The target was a Fic family protein from Holdemanella, and the sequence used may cover only one domain. Its binding site was a largely helical surface that mixed acidic side chains with aromatic and aliphatic ones.

Target sequence: MINPFKTTKPADVETELDALLEKFQNKGVLSFEDIVEFHVCFERIHPFGDGNGRTGRMILFKQCLQNSHIPFVLLDRDRAFYLRGLKEWDFERNYLIDTLLTQQDIYASVCEQFDIFKDFGQKELSKNKIVDKND

The binder was an antibody Fv, which began as: VH: QVQLQQPGAELVQPGTSVRLSCKASGYTYRSSSVHWVKQRPGQGLEWIGEILTRGGYTNYNEKFKTKATLTVDKSSSTAYMQLSSLTSEDSAVYYCTRKNPKDPEKYYWGQGTLVTVSA VL: DIQMTQSPASLSASVGETVTITCRASGNIKSRLAWYQQKQGKSPQLLVYNADELADGVPSRFSGSESGTQYSLKINSLQPEDFGSYYCQHVYKNVRTFGSGTKLELK

In silico complex, binder last:
Amino acid sequence: MINPFKTTKPADVETELDALLEKFQNKGVLSFEDIVEFHVCFERIHPFGDGNGRTGRMILFKQCLQNSHIPFVLLDRDRAFYLRGLKEWDFERNYLIDTLLTQQDIYASVCEQFDIFKDFGQKELSKNKIVDKND
Amino acid sequence: QVQLQQPGAELVQPGTSVRLSCKASGYTYRSSSVHWVKQRPGQGLEWIGEILTRGGYTNYNEKFKTKATLTVDKSSSTAYMQLSSLTSEDSAVYYCTRKNPKDPEKYYWGQGTLVTVSA
Amino acid sequence: DIQMTQSPASLSASVGETVTITCRASGNIKSRLAWYQQKQGKSPQLLVYNADELADGVPSRFSGSESGTQYSLKINSLQPEDFGSYYCQHVYKNVRTFGSGTKLELK
């Protein structure tokens, strides 16, 4: 497991994790950016001795499903961009968001190829379209 | 090789709006944010804002929040910036830039659009 | 928010001289500083990123350095093509800030 940034001190982990959970529990329906922010905060807290990356990505996948976003998995070939995105979050958060949106597009494309979304209609795929009228 | 195409010049009247375009060839769905930069004649560079072509997320320089509106048309690989309520202070060259999809430390720059606001 | 103070605003020098341009950040930017060159009538071109990493194709006479919150661009043995304007730039919380610029002119 590679963590490209400094993590929470062991003594502070429980307090910071509780605060993280409360913050996002109070938001109602999470946007994609909210879910990514949770993921970054989780990885910075680093609450487990092992498996934080896998656990964090599993939570990310589940949060997408719970909030009506198409989920995704991180491809090995994009791991360097993902780790760089985690490192740059305080400077350029769109670095990570771009990387994860790309994984989402790949996942959606695979799902379309096997007709996974056909019975649930185009709504899920259209939620991932670029919205060109922000503001 | 990615190329960013911008119109060379726009002549506009005060109080009106103008929409500037930035079209990329070789656009990928791994795509990056598009940034807009203002440079008045003989002056330095000012960052206006960015829009993420996937998902439409925007970040603006506070100075430009009410002046500029960023949008994107993914189907044509074109980013747009609308400048509203034009004044002489808006006369400038406006550059667009996009992150190189193969080298995230590098950006492609358009050649700039010269906007001239004249009565 | 992080402010950048670039100096000098202008600089006259002869071919063959060595010059240094500086940017001071108001806080810790963790080496996230780039240097751009802009020749008259052209778009900016990246010279240095991450404070001291030379972009591909940039001559080795250019170098970047960092000391605390001060960042420097050094140009050894100036060439005729080096005259123009230079800008530092950083990003923090998705906000990009350019320095005010340094105009490097032939003496």

All structures and changes in binding described here came from computation, not experiment. Binder residues carry HC (heavy chain) or LC (light chain), and residues without a prefix belong to the target. Numbering runs sequentially along each chain rather than following an antibody scheme. Each trial was made from, and compared with, the working design, meaning the best one up to that point.

## Trial 1: HC E50H and HC T53L

In CDR-H2, HC E50 hydrogen-bonded to N94, while HC T53 had no consistent contact with the target. The variant ranked worse and was dropped. The histidine only grazed N94, the leucine found no partner, and HC Y29 lost its packing against T102. Losing the bond to N94 was a likely cost, although the two mutations were not separated.

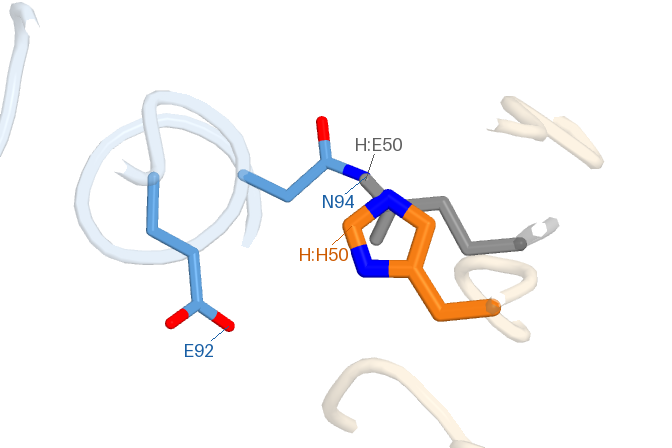
HC E50H near E92 and N94, with the old side chain in gray, the new one in orange and target residues in blue. Throughout, dashed lines are the polar contacts of just the one model drawn; some don't hold up in repeat predictions, and the text doesn't count them.

## Trial 2: LC I29L and LC Y92F

LC I29 in CDR-L1 brushed F91, and LC Y92 in CDR-L3 rested against it. The pair was predicted to be neutral and was not kept. Both replacements met F91 as before, though LC V91 stopped packing against it. The tyrosine hydroxyl therefore appeared dispensable.

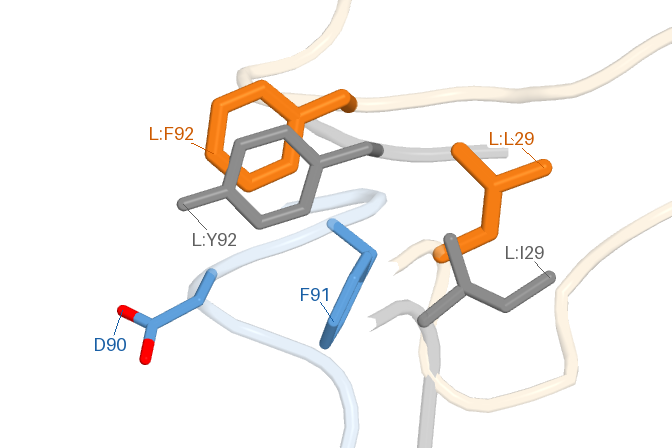
LC Y92F and LC I29L beside target D90 and F91.

## Trial 3: HC L52N and HC Y57V

Within CDR-H2, HC L52 lay against N94, I97 and D98, while HC Y57 lightly touched E33 and L101. The calculation disfavored these mutations, and they were discarded. The pose shifted, leaving the asparagine in marginal contact with D98 and L101, and HC R54 no longer packed against L101 or D105. A polar amide was probably a poor substitute for leucine beside the nonpolar I97.

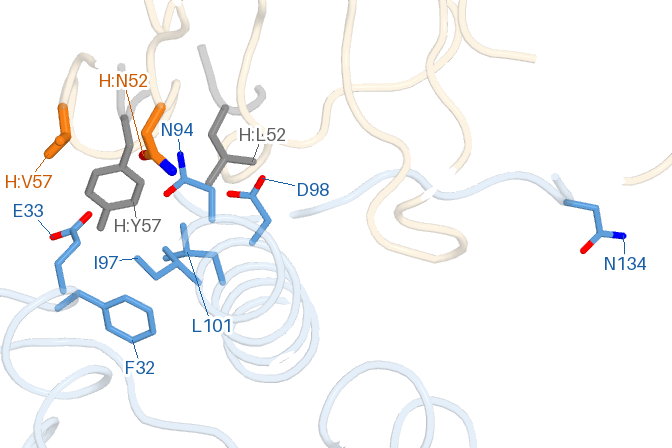
HC L52N and HC Y57V among target E33, N94, I97, D98 and L101.

## Trial 4: HC R54L and HC G56W

HC R54 in CDR-H2 formed a salt bridge with D105, hydrogen-bonded to Q104 and lay along L101 and D105. HC G56 made no lasting contact. This variant ranked far lower and was rejected. No reliable pose emerged, so its contacts were unknown. Leucine could not have supplied arginine's polar interactions, and tryptophan in place of glycine may also have crowded the loop.

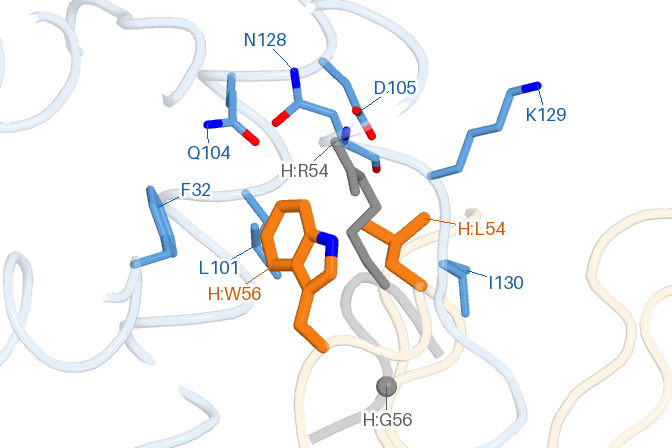
HC R54L and HC G56W laid onto the earlier design's pose, near target L101, Q104 and D105.

## Trial 5: HC Y57L and LC K30I

HC Y57 skimmed E33 and L101, and LC K30 in CDR-L1 leaned on F91. Together the mutations were predicted to be strongly deleterious, so neither was retained. The binder could not be placed with confidence, leaving no contacts to explain the drop or to assign it to either position.

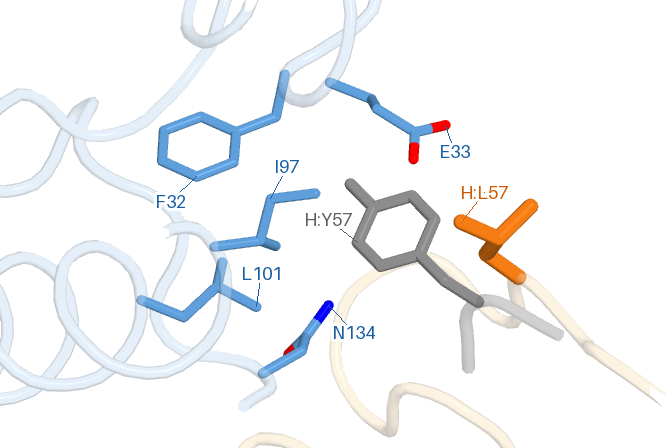
HC Y57L with target F32, E33, I97 and L101.

## Trial 6: HC K99R and HC K102R

In CDR-H3, HC K99 packed against Y95, whereas HC K102 had no stable partner. The variant ranked better and became the working design. In a shifted pose, HC R99 formed salt bridges with E92 and D98, while HC R102 merely grazed F81. HC E105 gained packing and a hydrogen bond with Y95, and LC N50 bonded to R84. Arginine's broad charged group plausibly suited the space between the acidic residues, though neither mutation was tested alone.

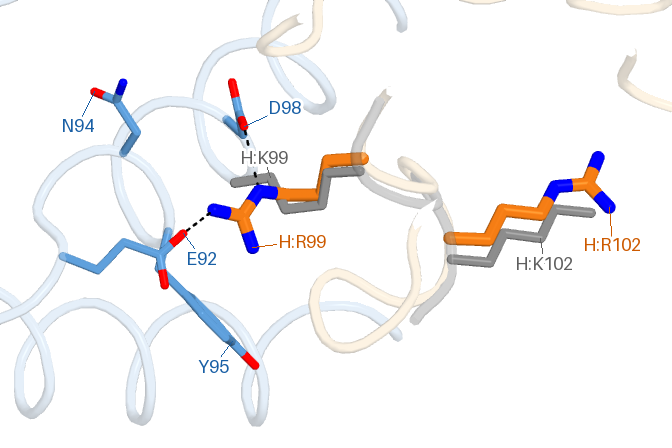
HC K99R and HC K102R with target E92, N94, Y95 and D98, the old binder laid onto the new pose.

## Trial 7: LC V91N and LC N94D

In CDR-L3, LC V91 sat against E92. LC N94 contacted E92 and R93 and hydrogen-bonded to the backbones of F91 and R93. The pair ranked far worse and was set aside. The aspartate kept those contacts and even added a salt bridge with R93, but the pose moved and LC N91 only brushed F91. Lost valine packing, or a new negative charge beside E92, may have outweighed the added bridge.

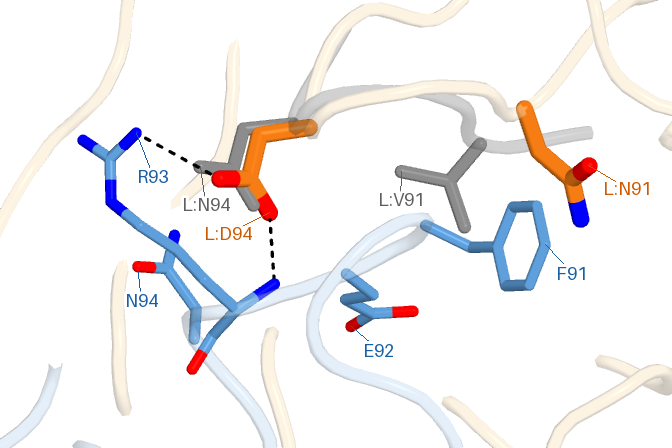
LC N94D and LC V91N alongside target F91, E92, R93 and N94.

## Trial 8: HC D103M and LC R32K

HC D103 in CDR-H3 scarcely reached F81, while LC R32 in CDR-L1 paired with E88 and rested on F91. The change was predicted to be harmful, and the working design stood. Lysine preserved both the salt bridge and the packing, methionine made no regular contact, and HC Y29 lost its packing against I106. These contacts did not clearly explain the result.

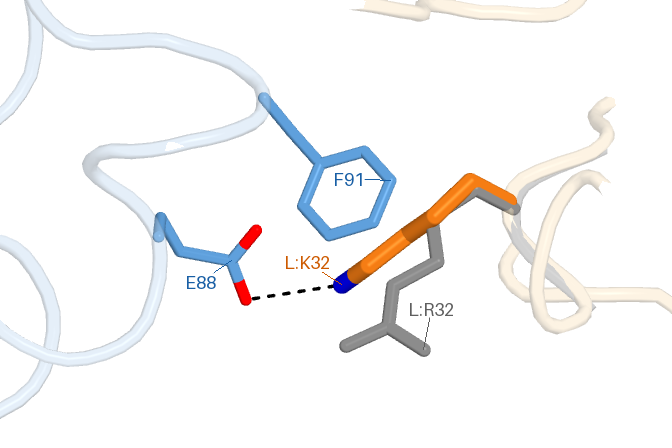
LC R32K near target E88 and F91, with the old binder superimposed on the new pose.

## Trial 9: HC S31Y and LC Y92E

HC S31 in CDR-H1 touched L101 and hydrogen-bonded to D105 through both side chain and backbone. LC Y92 lay on F91. The ranking was about the same, and the mutations were not adopted. HC Y31 packed against L101 and D105 without the serine's bonds, and LC E92 still met F91. HC R54 exchanged its D105 salt bridge for contacts with F32 and H69, so gains may have offset losses.

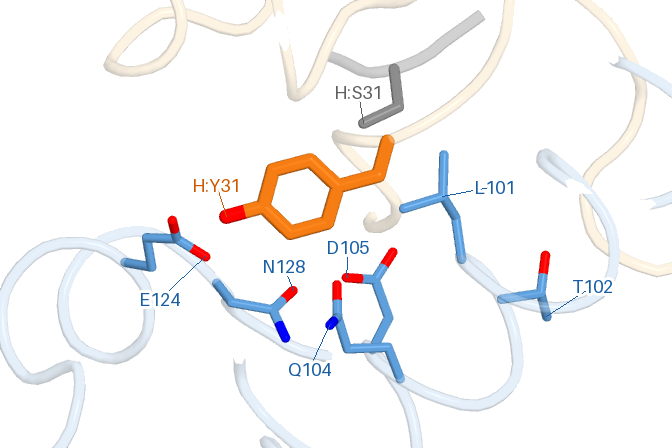
HC S31Y beside target L101, T102, Q104 and D105.

## Trial 10: HC S31D and LC I29T

These mutations replaced the same serine, next to L101 and D105, and the isoleucine at the edge of F91. They were disfavored by the calculation and left behind. HC D31 retained L101 but lost the bonds to D105, while LC T29 stayed marginal. HC E105 also lost its contacts with Y95. Repulsion between the new aspartate and D105 was a plausible cause.

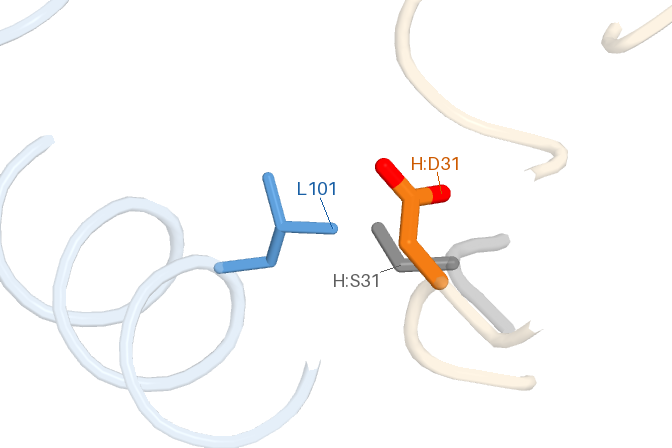
HC S31D and target L101, with the old binder placed on the new pose.

## Trial 11: HC S33Y and LC K30E

HC S33 in CDR-H1 bonded to D98 through its hydroxyl and its backbone, and LC K30 lay against F91. Predicted to be beneficial, both mutations entered the working design. HC Y33 kept the backbone bond, packed against N94 and I97, and hydrogen-bonded to N94. LC E30 still rested on F91 despite the charge reversal. The larger ring may have covered enough surface to offset HC S31 losing its bonds to D105, but the glutamate could also have contributed.

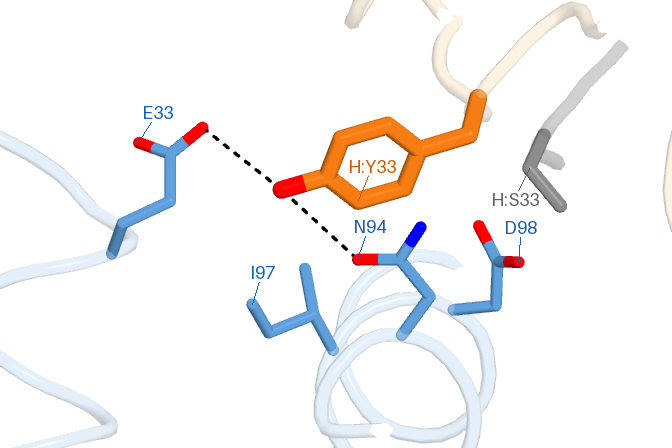
HC S33Y among target E33, N94, I97 and D98.

## Trial 12: HC T28D and HC R30Q

In CDR-H1, HC T28 had no persistent contact, and HC R30 made a backbone hydrogen bond to D105. The variant ranked lower and was not carried forward. The pose shifted and glutamine only skimmed D105, although HC S31 and HC R54 regained bonds to that residue. The contacts were thus inconclusive, but a more negative loop may have suited this acidic patch poorly.

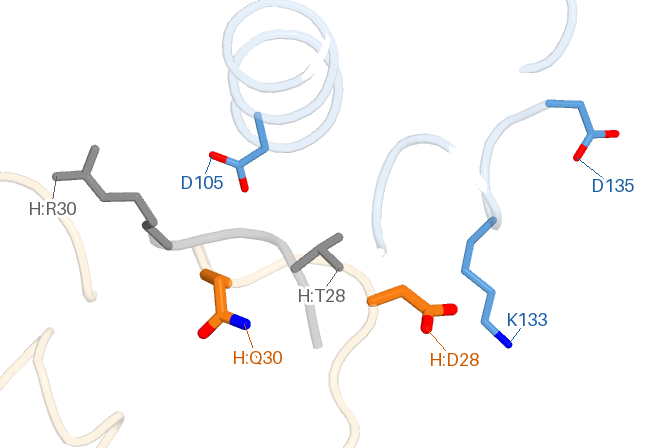
HC R30Q and HC T28D near target D105, K133 and D135.

## Trial 13: LC H90L and LC N94Q

LC H90 in CDR-L3 did not steadily engage the target, while LC N94 bonded to the backbones of F91 and R93 and leaned on R93. The mutations were predicted to be harmless, but were not taken up. Glutamine maintained those interactions and added packing against E92, and leucine gained no contact. A longer neutral amide seemed to serve the same role.

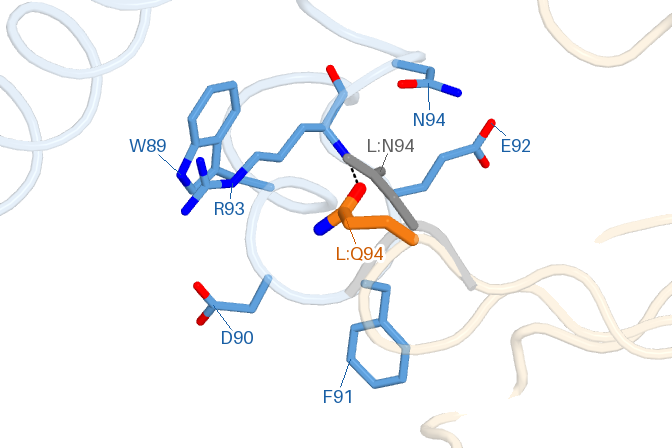
LC N94Q along the target stretch from W89 to N94.

## Trial 14: LC Y92I and LC R96Y

In CDR-L3, LC Y92 contacted F91, and LC R96 formed a salt bridge with E92. The calculation favored this pair, which joined the working design. Isoleucine kept the F91 contact, and LC Y96 packed against E92 while hydrogen-bonding to E92 and N94. HC Y29 also gained packing against T102 and I106. With HC R99 already pairing with E92, a ring and hydroxyl may have offered more than another positive charge, though isoleucine's share was not isolated.

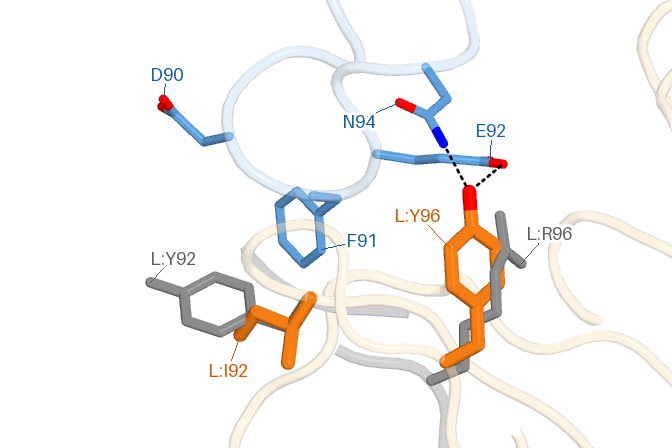
LC R96Y and LC Y92I with target D90, F91, E92 and N94.

## Trial 15: HC P101L and HC D103P

HC P101 in CDR-H3 grazed F81 and T102, and HC D103 by now had no regular contact. The predicted effect was neutral, leaving the working design unchanged. In a shifted pose, leucine packed against N94 and Y95 and made a backbone bond to R84, while the new proline met F81. HC Y29 lost its packing against T102 and I106, suggesting that one loop gained at another's expense.

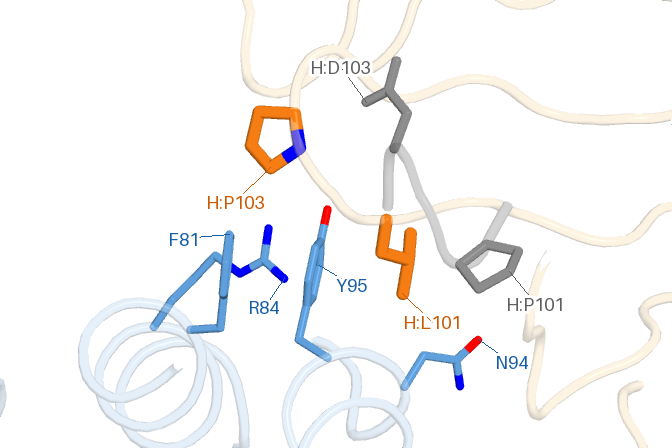
HC P101L and HC D103P near target F81, R84, N94 and Y95, the old binder overlaid on the new pose.

## The resulting design

The best design came from trial 14 and ranked far better than the start, with a confidently predicted interface. It carried HC S33Y, HC K99R, HC K102R, LC K30E, LC Y92I and LC R96Y.

Final sequence: VH: QVQLQQPGAELVQPGTSVRLSCKASGYTYRSSYVHWVKQRPGQGLEWIGEILTRGGYTNYNEKFKTKATLTVDKSSSTAYMQLSSLTSEDSAVYYCTRRNPRDPEKYYWGQGTLVTVSA VL: DIQMTQSPASLSASVGETVTITCRASGNIESRLAWYQQKQGKSPQLLVYNADELADGVPSRFSGSESGTQYSLKINSLQPEDFGSYYCQHVIKNVYTFGSGTKLELK

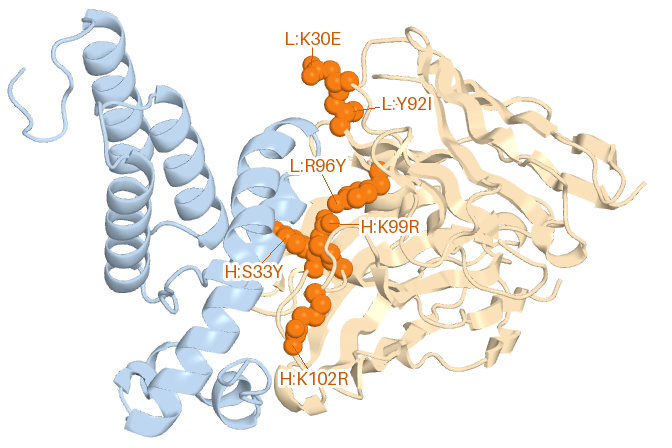
The whole final complex, with the target in pale blue, the binder in pale orange and side chains that differ from the start as orange spheres.

## What the predictions favored

Because mutations came in pairs, preferences at single positions remained inferences. At the center of the site, the predictions favored arginine at HC 99 to bridge E92 and D98. They also favored tyrosines at HC 33 and LC 96, which combined packing with hydrogen bonds around E33, E92, N94 and I97.

Around that center, the favored designs kept HC E50 to bond with N94, a nonpolar HC L52 near L101, HC R54 facing Q104 and D105, and LC R32 facing E88. LC V91 and a neutral amide at LC 94 held CDR-L3 along F91 to N94. LC 92 was permissive, as aromatic, aliphatic and acidic side chains all packed against F91.

The predictions argued against adding acidic residues to CDR-H1 near D105 or at LC 94, making HC 52 or LC 91 polar, and removing HC R54 while enlarging HC G56. Both variants that replaced HC Y57 also ranked lower.